# Nanobody variants against a Flavobacteriales sulfurtransferase

Target, a sulfurtransferase from Flavobacteriales: MGLLEFIFGVKKRQVERYLKNGAIVLDVRTQRERDNGHIENSIHIPLDVLIHHVDDIKKLKKPIIVCCKSGVRSAKAAKFLVLNNIDAINGGGWITVKNKL

Starting nanobody, numbered sequentially along the chain: EVQLVESGGGLVQPGGSLRLSCAASGFTFDINLAIGWVRRAPGKGEELVARLLVAFGSTYYADSVKGRFTISADISKNTAYLQMNSLRVEDTAVYYCARLRPAPKGSYIPDIWGQGTLVTVSS

In silico complex, binder last:
């Protein structure tokens, strides 16, 4: 098992722990991307407006798993949410997260 | 193909009540629903009357209707509602429901509009 595969396994277990603890999935893709397929019961706030809706996310009082298409946008979103005292992790691609549900 | 269709408007006396319905077709309500009611009175601009953000359990009401109007949604029926109590002549307007999307500065903006239903409050 290479170093990257070990790190990927740790992230997979983290997502699974968050799901077991009642985490909410936040999809930060564009509206058009969501219209073409998405996780049922995920919350959708596109990354470009996320900064303006942090207070709504705080009101959930739940852990957040952020997803996007490939993980790049969701990494940025997760860092931003953590800086704003929200318990959030990068879940990576939305299809990968969907497969763990 | 995606539509919102309002119903429940009509003529009512001051002090009366009406319940407006907003049924979706071509798409399904889920917890990500953001829905609003906007009214337009003759010769006046649009006023956002009420807004519901289902995922967050939050509502907004215009000062002109607080305590009298209640917005709600039944996800399983793909329908949102506006319960209007203690109606006044100034509530006379065409009422539109609209699906909303997150926008800058914490706002929500419409992306699907209904056709409107007329509410007339008069003696």
């Amino acid at each position: 098992m290479g170093l990257l595969e070990f790190i990927f396994g740790v992230k997979k277990r983290q997502v699974e722990r968050y799901l077991k603890n009642g985490a909410i999935v936040l999809d930060v893709r564009t509206q058009r991307e969501r219209d073409n397929g998405h996780i049922e019961n995920s919350i959708h706030i596109p990354l470009d407006v996320l900064i303006h809706h942090v207070d709504d996310i705080k009101k959930l009082k739940k852990p957040i798993i952020v997803c996007c298409k490939s993980g790049v946008r969701s990494a940025k979103a997760a860092k931003f949410l953590v800086l704003n005292n929200i318990d959030a992790i990068n879940g990576g691609g939305w299809i990968t997260v969907k497969n763990k549900l | 193909e995606v539509q919102l269709v309002e119903s429940g408007g009509g003529l009512v006396q001051p002090g009366g009540s009406l319940r407006l319905s907003c049924a979706a077709s071509g798409f399904t309500f889920d917890i990500n629903l953001a829905i609003g009611w906007v009214r337009r009175a003759p010769g006046k601009g649009e006023e956002l009357v009420a807004r519901l953000l289902v995922a967050f359990g939050s509502t907004y009401y215009a000062d002109s209707v607080k305590g009298r109007f209640t917005i709600s949604a039944d996800i399983s029926k793909n329908t949102a509602y506006l319960q209007m109590n203690s109606l006044r002549v100034e509530d006379t307007a065409v009422y539109y429901c609209a699906r909303l999307r997150p926008a800058p500065k914490g706002s929500y903006i419409p992306d699907i509009w209904g056709q409107g239903t007329l509410v007339t409050v008069s003696s």

Every structure and every effect on binding described here is computed, not measured.

## Step 1: p.Leu53Tyr

The binder bearing p.Leu53Tyr is predicted to engage the target more tightly than the starting design, our first reference. Leu53, in the binder's CDR2, only grazes target Asp56. Tyrosine instead lies lightly against target Ile43, His44 and Ile45, and binder Phe56 gains packing against target Ile45. The larger ring probably helps CDR2 settle onto this largely hydrophobic stretch. This variant becomes the reference.

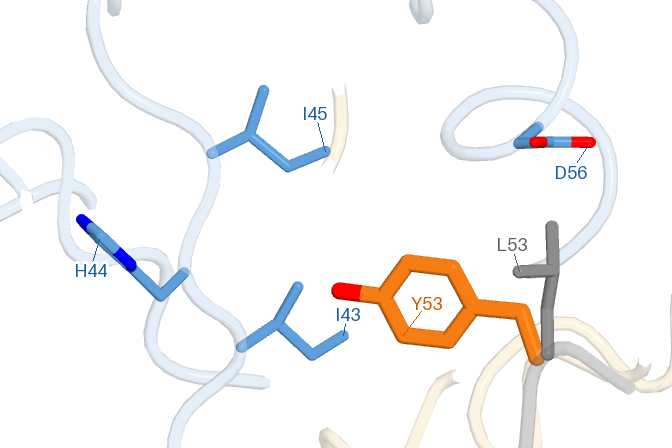
The p.Leu53Tyr substitution, with the old side chain in gray, the new one in orange, and target Ile43, His44, Ile45 and Asp56 in blue. The close-ups each come from a single predicted structure, whose polar contacts are dashed; a bond that most other predictions lack is treated as absent in the text.

## Step 2: p.Ile31Leu + p.Ser107Gly

In the p.Ile31Leu + p.Ser107Gly variant, predicted binding is far weaker than in the reference. Binder Ile31 in CDR1 rests against target Asn41, while binder Ser107 in CDR3 brushes target His53. With both replaced, the nanobody cannot be placed reliably. Altered CDR1 packing or a looser CDR3 could be responsible, and the pair is dropped.

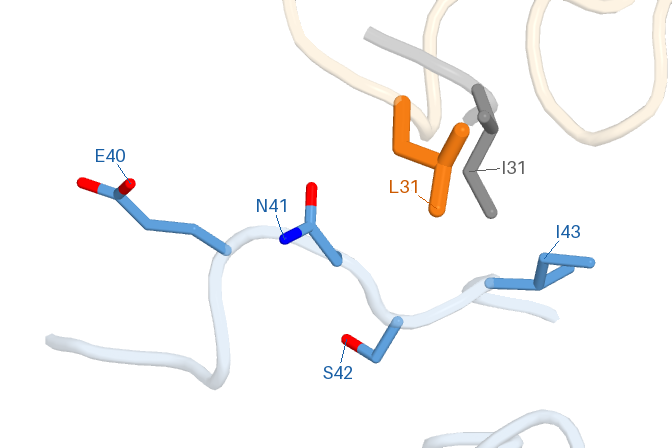
The p.Ile31Leu substitution beside target Glu40, Asn41, Ser42 and Ile43.

## Step 3: p.Lys105Gly

The p.Lys105Gly substitution is expected to make the nanobody far less potent at binding than the reference. Lys105 in CDR3 hydrogen-bonds through its backbone to target His52, whereas the variant has no dependable binding mode. Glycine could make the same bond, so the contacts do not explain the loss, though added flexibility may be costly in this particular background. The reference stands.

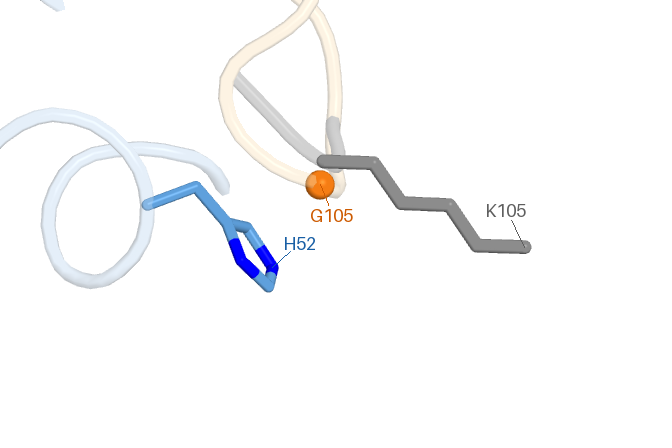
The p.Lys105Gly substitution beside target His52.

## Step 4: p.Ala103Val

The modelled complex with p.Ala103Val is much looser than with the reference. The backbone of Ala103, in CDR3, hydrogen-bonds to target His53, and with valine no convincing arrangement emerges. A main chain held this close to the target may leave room for a methyl group but not a branched side chain. Alanine stays.

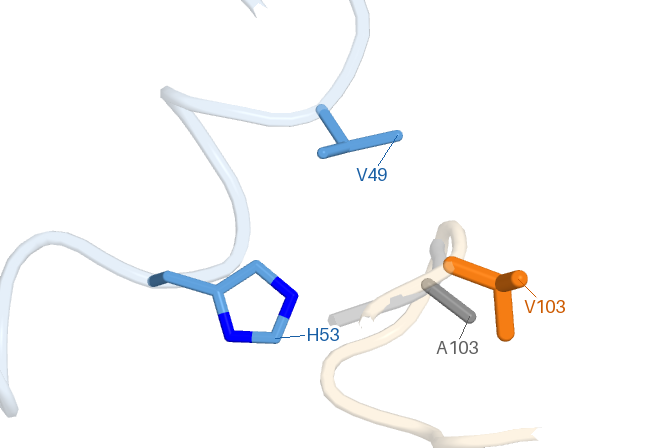
The p.Ala103Val substitution with target Val49 and His53.

## Step 5: p.Phe56His

The interaction made by the p.Phe56His variant roughly keeps the predicted strength of the reference. Binder Phe56, in CDR2, lies against target Ile43, Ile45, Asp56, Ile57 and Leu60. Histidine gives up the isoleucines, packs against target Asp56, Lys59 and Leu60, and hydrogen-bonds to that aspartate.

Elsewhere, binder Ile31 and Tyr53 gain packing against target Ile43 and Asp56 respectively, while binder Lys105 loses its backbone bond to target His52. The gains seem to offset the losses, and the reference keeps phenylalanine.

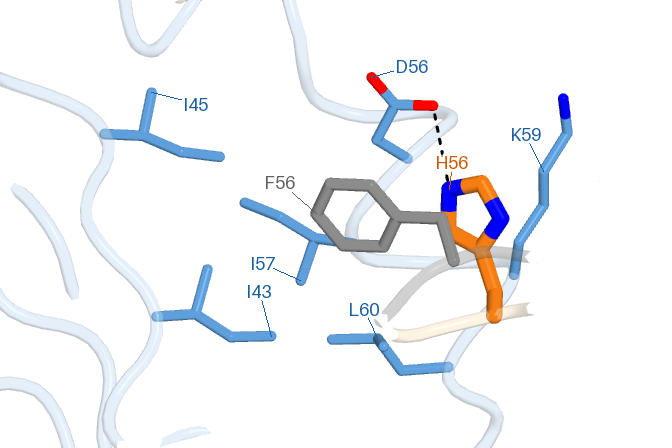
The p.Phe56His substitution among target Ile43, Ile45, Asp56, Ile57, Lys59 and Leu60.

## Step 6: p.Pro104Ser

With p.Pro104Ser, predicted binding improves over the reference. Pro104 in CDR3 packs against target Val49, whereas serine only skims target Val49 and His52. Lighter contact does not account for a gain, but releasing proline's backbone constraint may let the loop sit more comfortably. The new reference carries Tyr53 and Ser104.

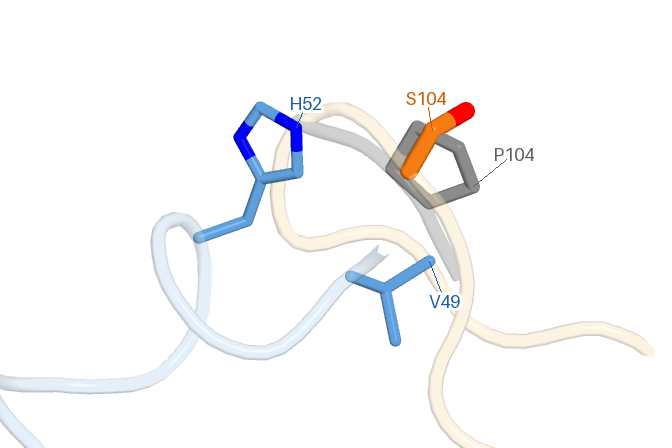
The p.Pro104Ser substitution with target Val49 and His52.

## Step 7: p.Ser104Asp

The binder bearing p.Ser104Asp is predicted to engage the target far less tightly than the reference does. Aspartate keeps serine's glancing contacts with target Val49 and His52, but also approaches target Asp48. Repulsion between the carboxylates, along with the cost of placing a charge beside a valine, is a plausible cause. Serine stays.

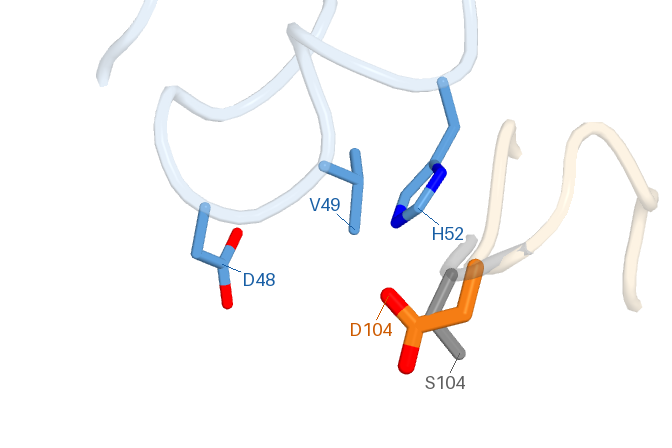
The p.Ser104Asp substitution with target Asp48, Val49 and His52.

## Step 8: p.Ala103Ile

In the p.Ala103Ile variant, computed binding is much weaker than in the reference. Binder Ala103 makes its backbone bond to target His53, but the isoleucine variant finds no reliable placement and is dropped. Isoleucine branches at the beta carbon as valine does, which suggests the same crowding near the main chain.

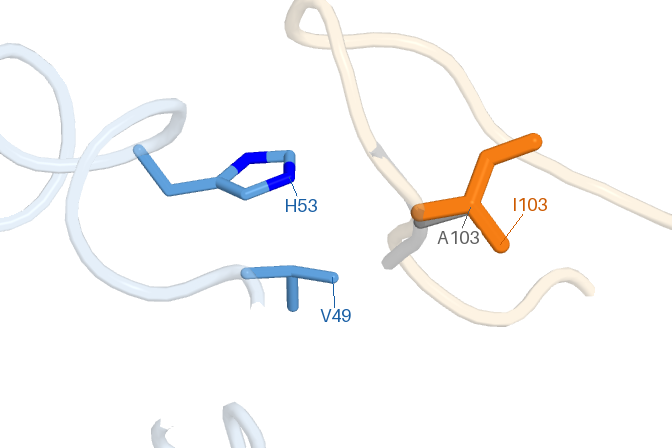
The p.Ala103Ile substitution with target Val49 and His53.

## Step 9: p.Ala103Tyr + p.Gly106Leu

Together, p.Ala103Tyr + p.Gly106Leu are expected to leave the nanobody far less potent at binding than the reference. Both add bulk where CDR3 runs close to the target: binder Ala103 bonds to target His53, and binder Gly106 brushes target His52 and His53. No trustworthy complex results. Crowding is a reasonable guess, though neither substitution can be blamed alone, and neither is kept.

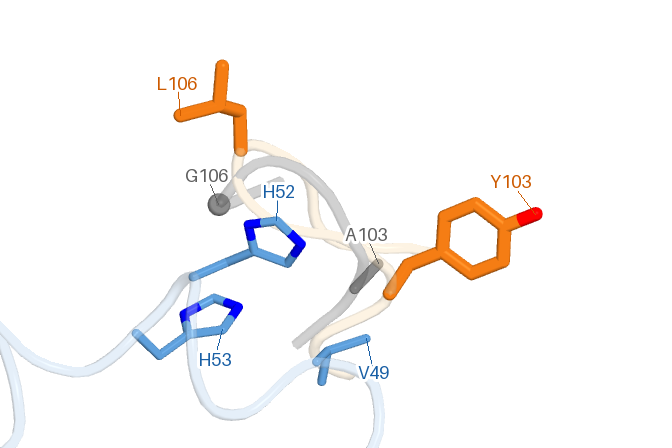
The p.Ala103Tyr + p.Gly106Leu variant laid onto the reference pose, with target Val49, His52 and His53.

## Step 10: p.Ala103Val

The modelled complex with p.Ala103Val, now made alongside binder Ser104, is far looser than with the reference. Once more, an arrangement with alanine's backbone bonded to target His53 gives way to an uncertain one. Removing the neighboring proline apparently makes no room for valine, so alanine remains.

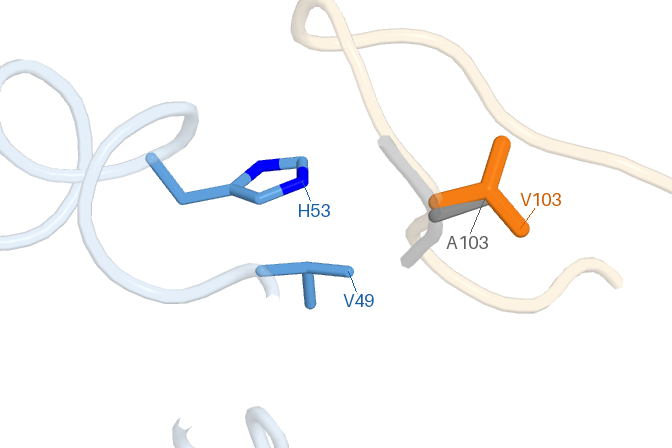
The p.Ala103Val substitution beside target Val49 and His53.

## Step 11: p.Phe56Arg

The predicted interaction of the p.Phe56Arg variant loses a great deal of strength against the reference. Arginine could in principle pair with target Asp56, but no credible binding mode appears. The rest of the phenylalanine's site, target Ile43, Ile45, Ile57 and Leu60, is hydrophobic. Since histidine is tolerated, the site seems to prefer a compact ring to a long, charged chain. Phenylalanine stays.

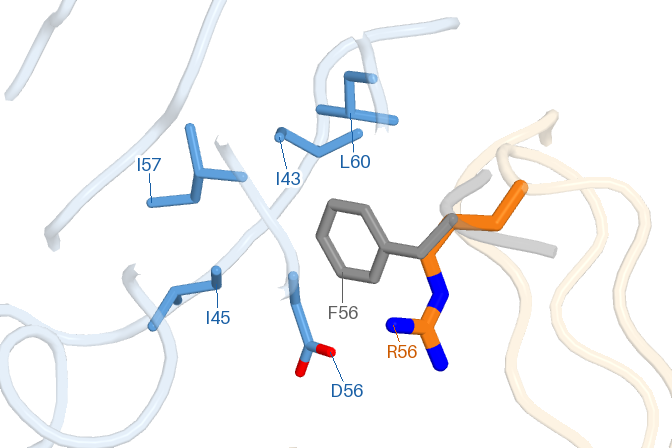
The p.Phe56Arg substitution among target Ile43, Ile45, Asp56, Ile57 and Leu60.

## Step 12: p.Ile31Leu

With p.Ile31Leu alone, predicted binding suffers relative to the reference. Binder Ile31 packs against target Asn41, which leucine hardly reaches. The two side chains are the same size, so the position of the branch probably matters, and isoleucine is retained. The loss is milder than in step 2, hinting that p.Ser107Gly contributes there, although the backgrounds differ.

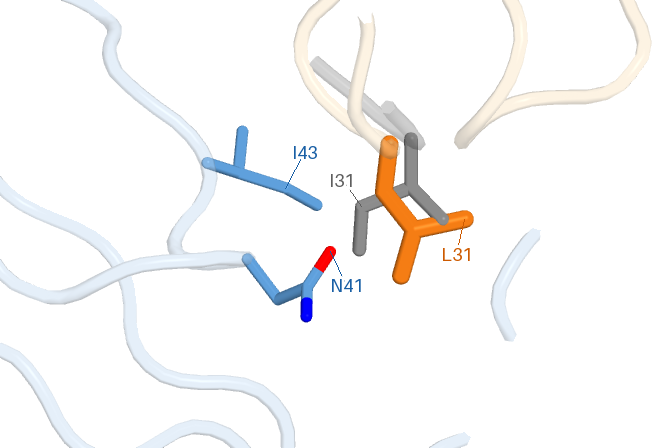
The p.Ile31Leu substitution with target Asn41 and Ile43.

## Step 13: p.Ser58Thr + p.Pro102Tyr

The binder bearing p.Ser58Thr + p.Pro102Tyr is predicted to hold the target far less tightly than the reference does. In CDR2, Thr58 hydrogen-bonds to target Asp56, which serine only grazes. In CDR3, Pro102 sits against target Ile45 and His53, whereas tyrosine lies against target Pro46 and Val49.

Relative to the reference, binder Asp30 gains a salt bridge to target Arg34, and binder Asn32 a hydrogen bond to the backbone of target Ser42. However, target His53 loses both its bond to binder Ala103 and its packing with binder Tyr108. The bulky ring may displace CDR3, but the substitutions are not tested separately. Both are dropped.

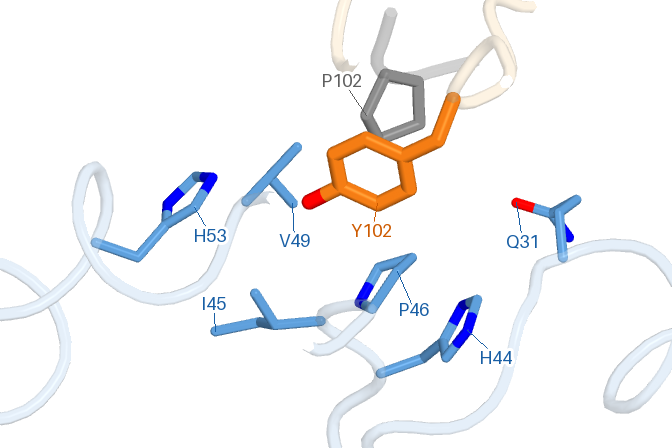
The p.Pro102Tyr substitution, with the old binder laid onto the new pose, near target Gln31, His44, Ile45, Pro46, Val49 and His53.

## Step 14: p.Ser58Thr + p.Pro102Ile

In the p.Ser58Thr + p.Pro102Ile variant, modelled binding is far weaker than in the reference. The complex is too uncertain to show what replaces proline's packing against target Ile45 and His53, or serine's light contact with target Asp56. Binder Pro102 may be shaping CDR3, but both variants that remove it also carry Thr58, which could share the blame. The reference is unchanged.

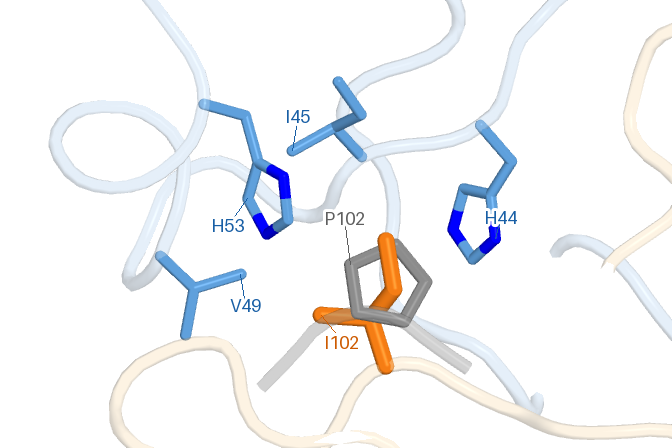
The p.Pro102Ile substitution with target His44, Ile45, Val49 and His53.

## Step 15: p.Gly106Asn

The p.Gly106Asn substitution is expected to make the nanobody less potent at binding than the reference. Like glycine, asparagine at this CDR3 position only brushes target His52 and His53, but binder Pro102 loses its packing against target Ile45. A side chain here may shift the loop while adding no useful contact. Glycine stays.

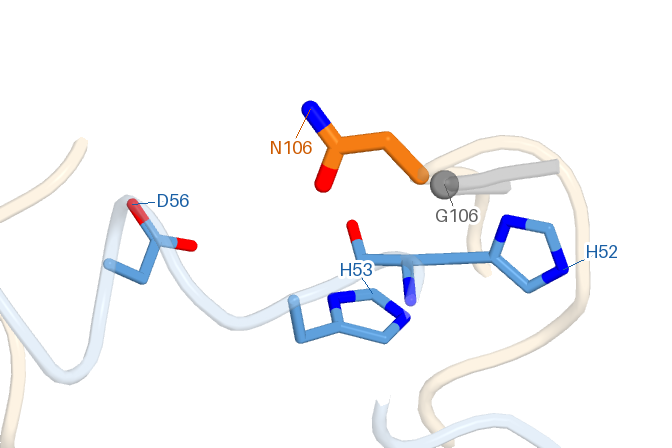
The p.Gly106Asn substitution with target His52, His53 and Asp56.

## Step 16: p.Ser104Gly + p.Lys105Gly

The computed complex with p.Ser104Gly + p.Lys105Gly is much looser than with the reference. Contacts at both binder positions remain light: 104 with target Val49 and His52, and 105 with target His52. Binder Tyr53 gains a hydrogen bond to the backbone of target His44, while binder Pro102 loses its packing against target Ile45.

These modest shifts hardly explain so large a loss. Three consecutive glycines, at 104 to 106, may make CDR3 too mobile. The pair is dropped.

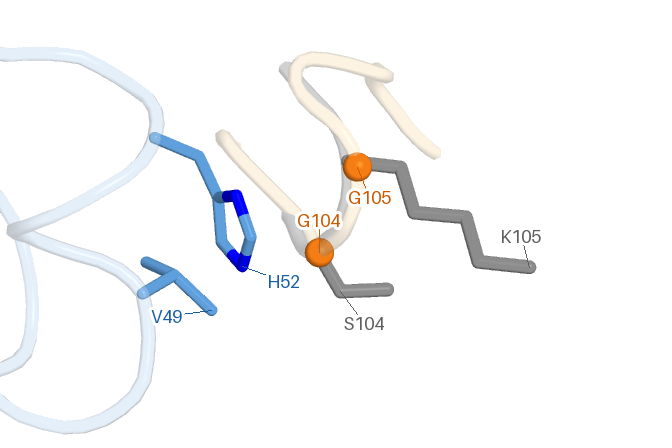
The p.Ser104Gly + p.Lys105Gly substitutions with target Val49 and His52.

## Step 17: p.Ala34Ile + p.Lys105Gly

The predicted interaction of the p.Ala34Ile + p.Lys105Gly variant gains a great deal of strength over the reference. Binder position 34, in CDR1, makes no persistent target contact as either alanine or isoleucine. Binder Gly105 hydrogen-bonds through its backbone to target His52, which lysine only grazes in the reference.

The wider interface also shifts. Binder Asp30 recovers the starting design's salt bridge to target Arg34, binder Asn32 bonds to the backbone of target Ser42, and binder Tyr53 packs against target His53. In exchange, binder Pro102 loses its packing against target Ile45 and His53, and binder Ala103 its bond to that histidine.

Gly105 accompanies large predicted losses in steps 3 and 16, so its effect appears to depend on context. Ile34 might support the loops from within the nanobody, but neither substitution is tested alone on this reference, so the credit belongs to the pair. Both are kept.

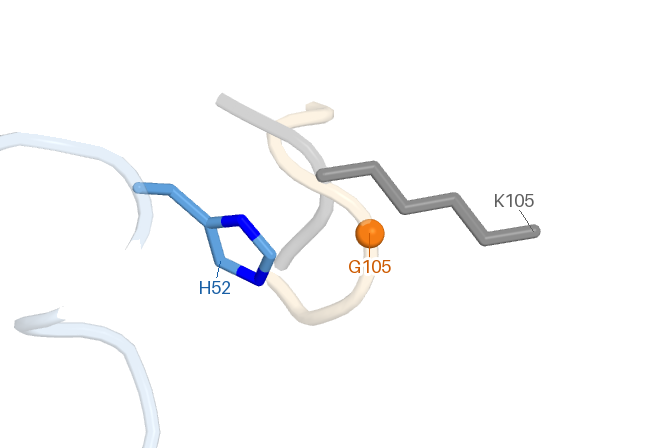
The p.Lys105Gly substitution next to target His52.

## The best design: p.Ala34Ile + p.Leu53Tyr + p.Pro104Ser + p.Lys105Gly

The step 17 variant is the best overall and is predicted to bind far more strongly than the starting nanobody.

Its sequence: EVQLVESGGGLVQPGGSLRLSCAASGFTFDINLIIGWVRRAPGKGEELVARLYVAFGSTYYADSVKGRFTISADISKNTAYLQMNSLRVEDTAVYYCARLRPASGGSYIPDIWGQGTLVTVSS

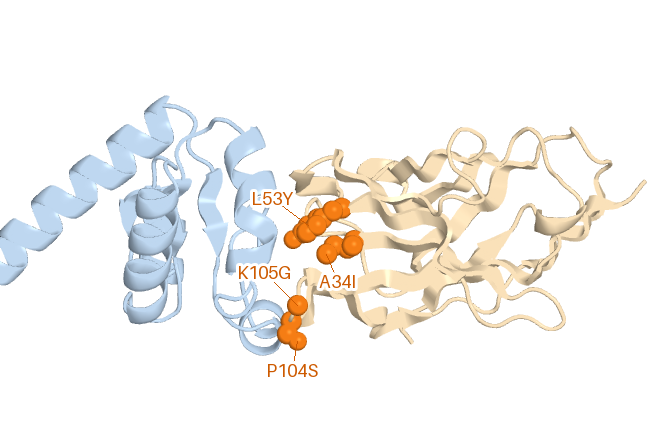
The whole final complex, with the target in pale blue, the binder in pale orange, and side chains that differ from the start as orange spheres.

## What this target wants from a binder

Along the target loop from Asn41 to His44, the predictions favor a CDR1 that combines packing with hydrogen bonds. Binder Ile31 suits target Asn41 better than leucine does, and binder Asn32 bonds to the backbone of target Ser42 and His44. Nearby, the acidic binder Asp30 pairs with target Arg34, although neither it nor Asn32 is varied.

The hydrophobic patch of target Ile43, Ile45, Ile57 and Leu60 favors a ring at binder position 56, with histidine doing about as well as phenylalanine. Binder Ala55 adds packing against target Ile43. Tyrosine is preferred to leucine at binder position 53, and in the best design it joins binder Tyr108 against target His53.

In CDR3, Arg101 rests against target Gln31, while the backbones of Gly105 and Gly106 bond to target His52. The predictions favor small residues in this loop: alanine at 103, serine at 104 and glycine at 106. Glycine at 105 is favored only in the design that also has Ile34 and Ser104.

The predictions argue against branched or bulky side chains at binder position 103, aspartate at 104, arginine at 56, and a run of glycines from 104 to 106. Binder Pro102 and Ser107 are also best left alone, though that evidence comes only from paired substitutions.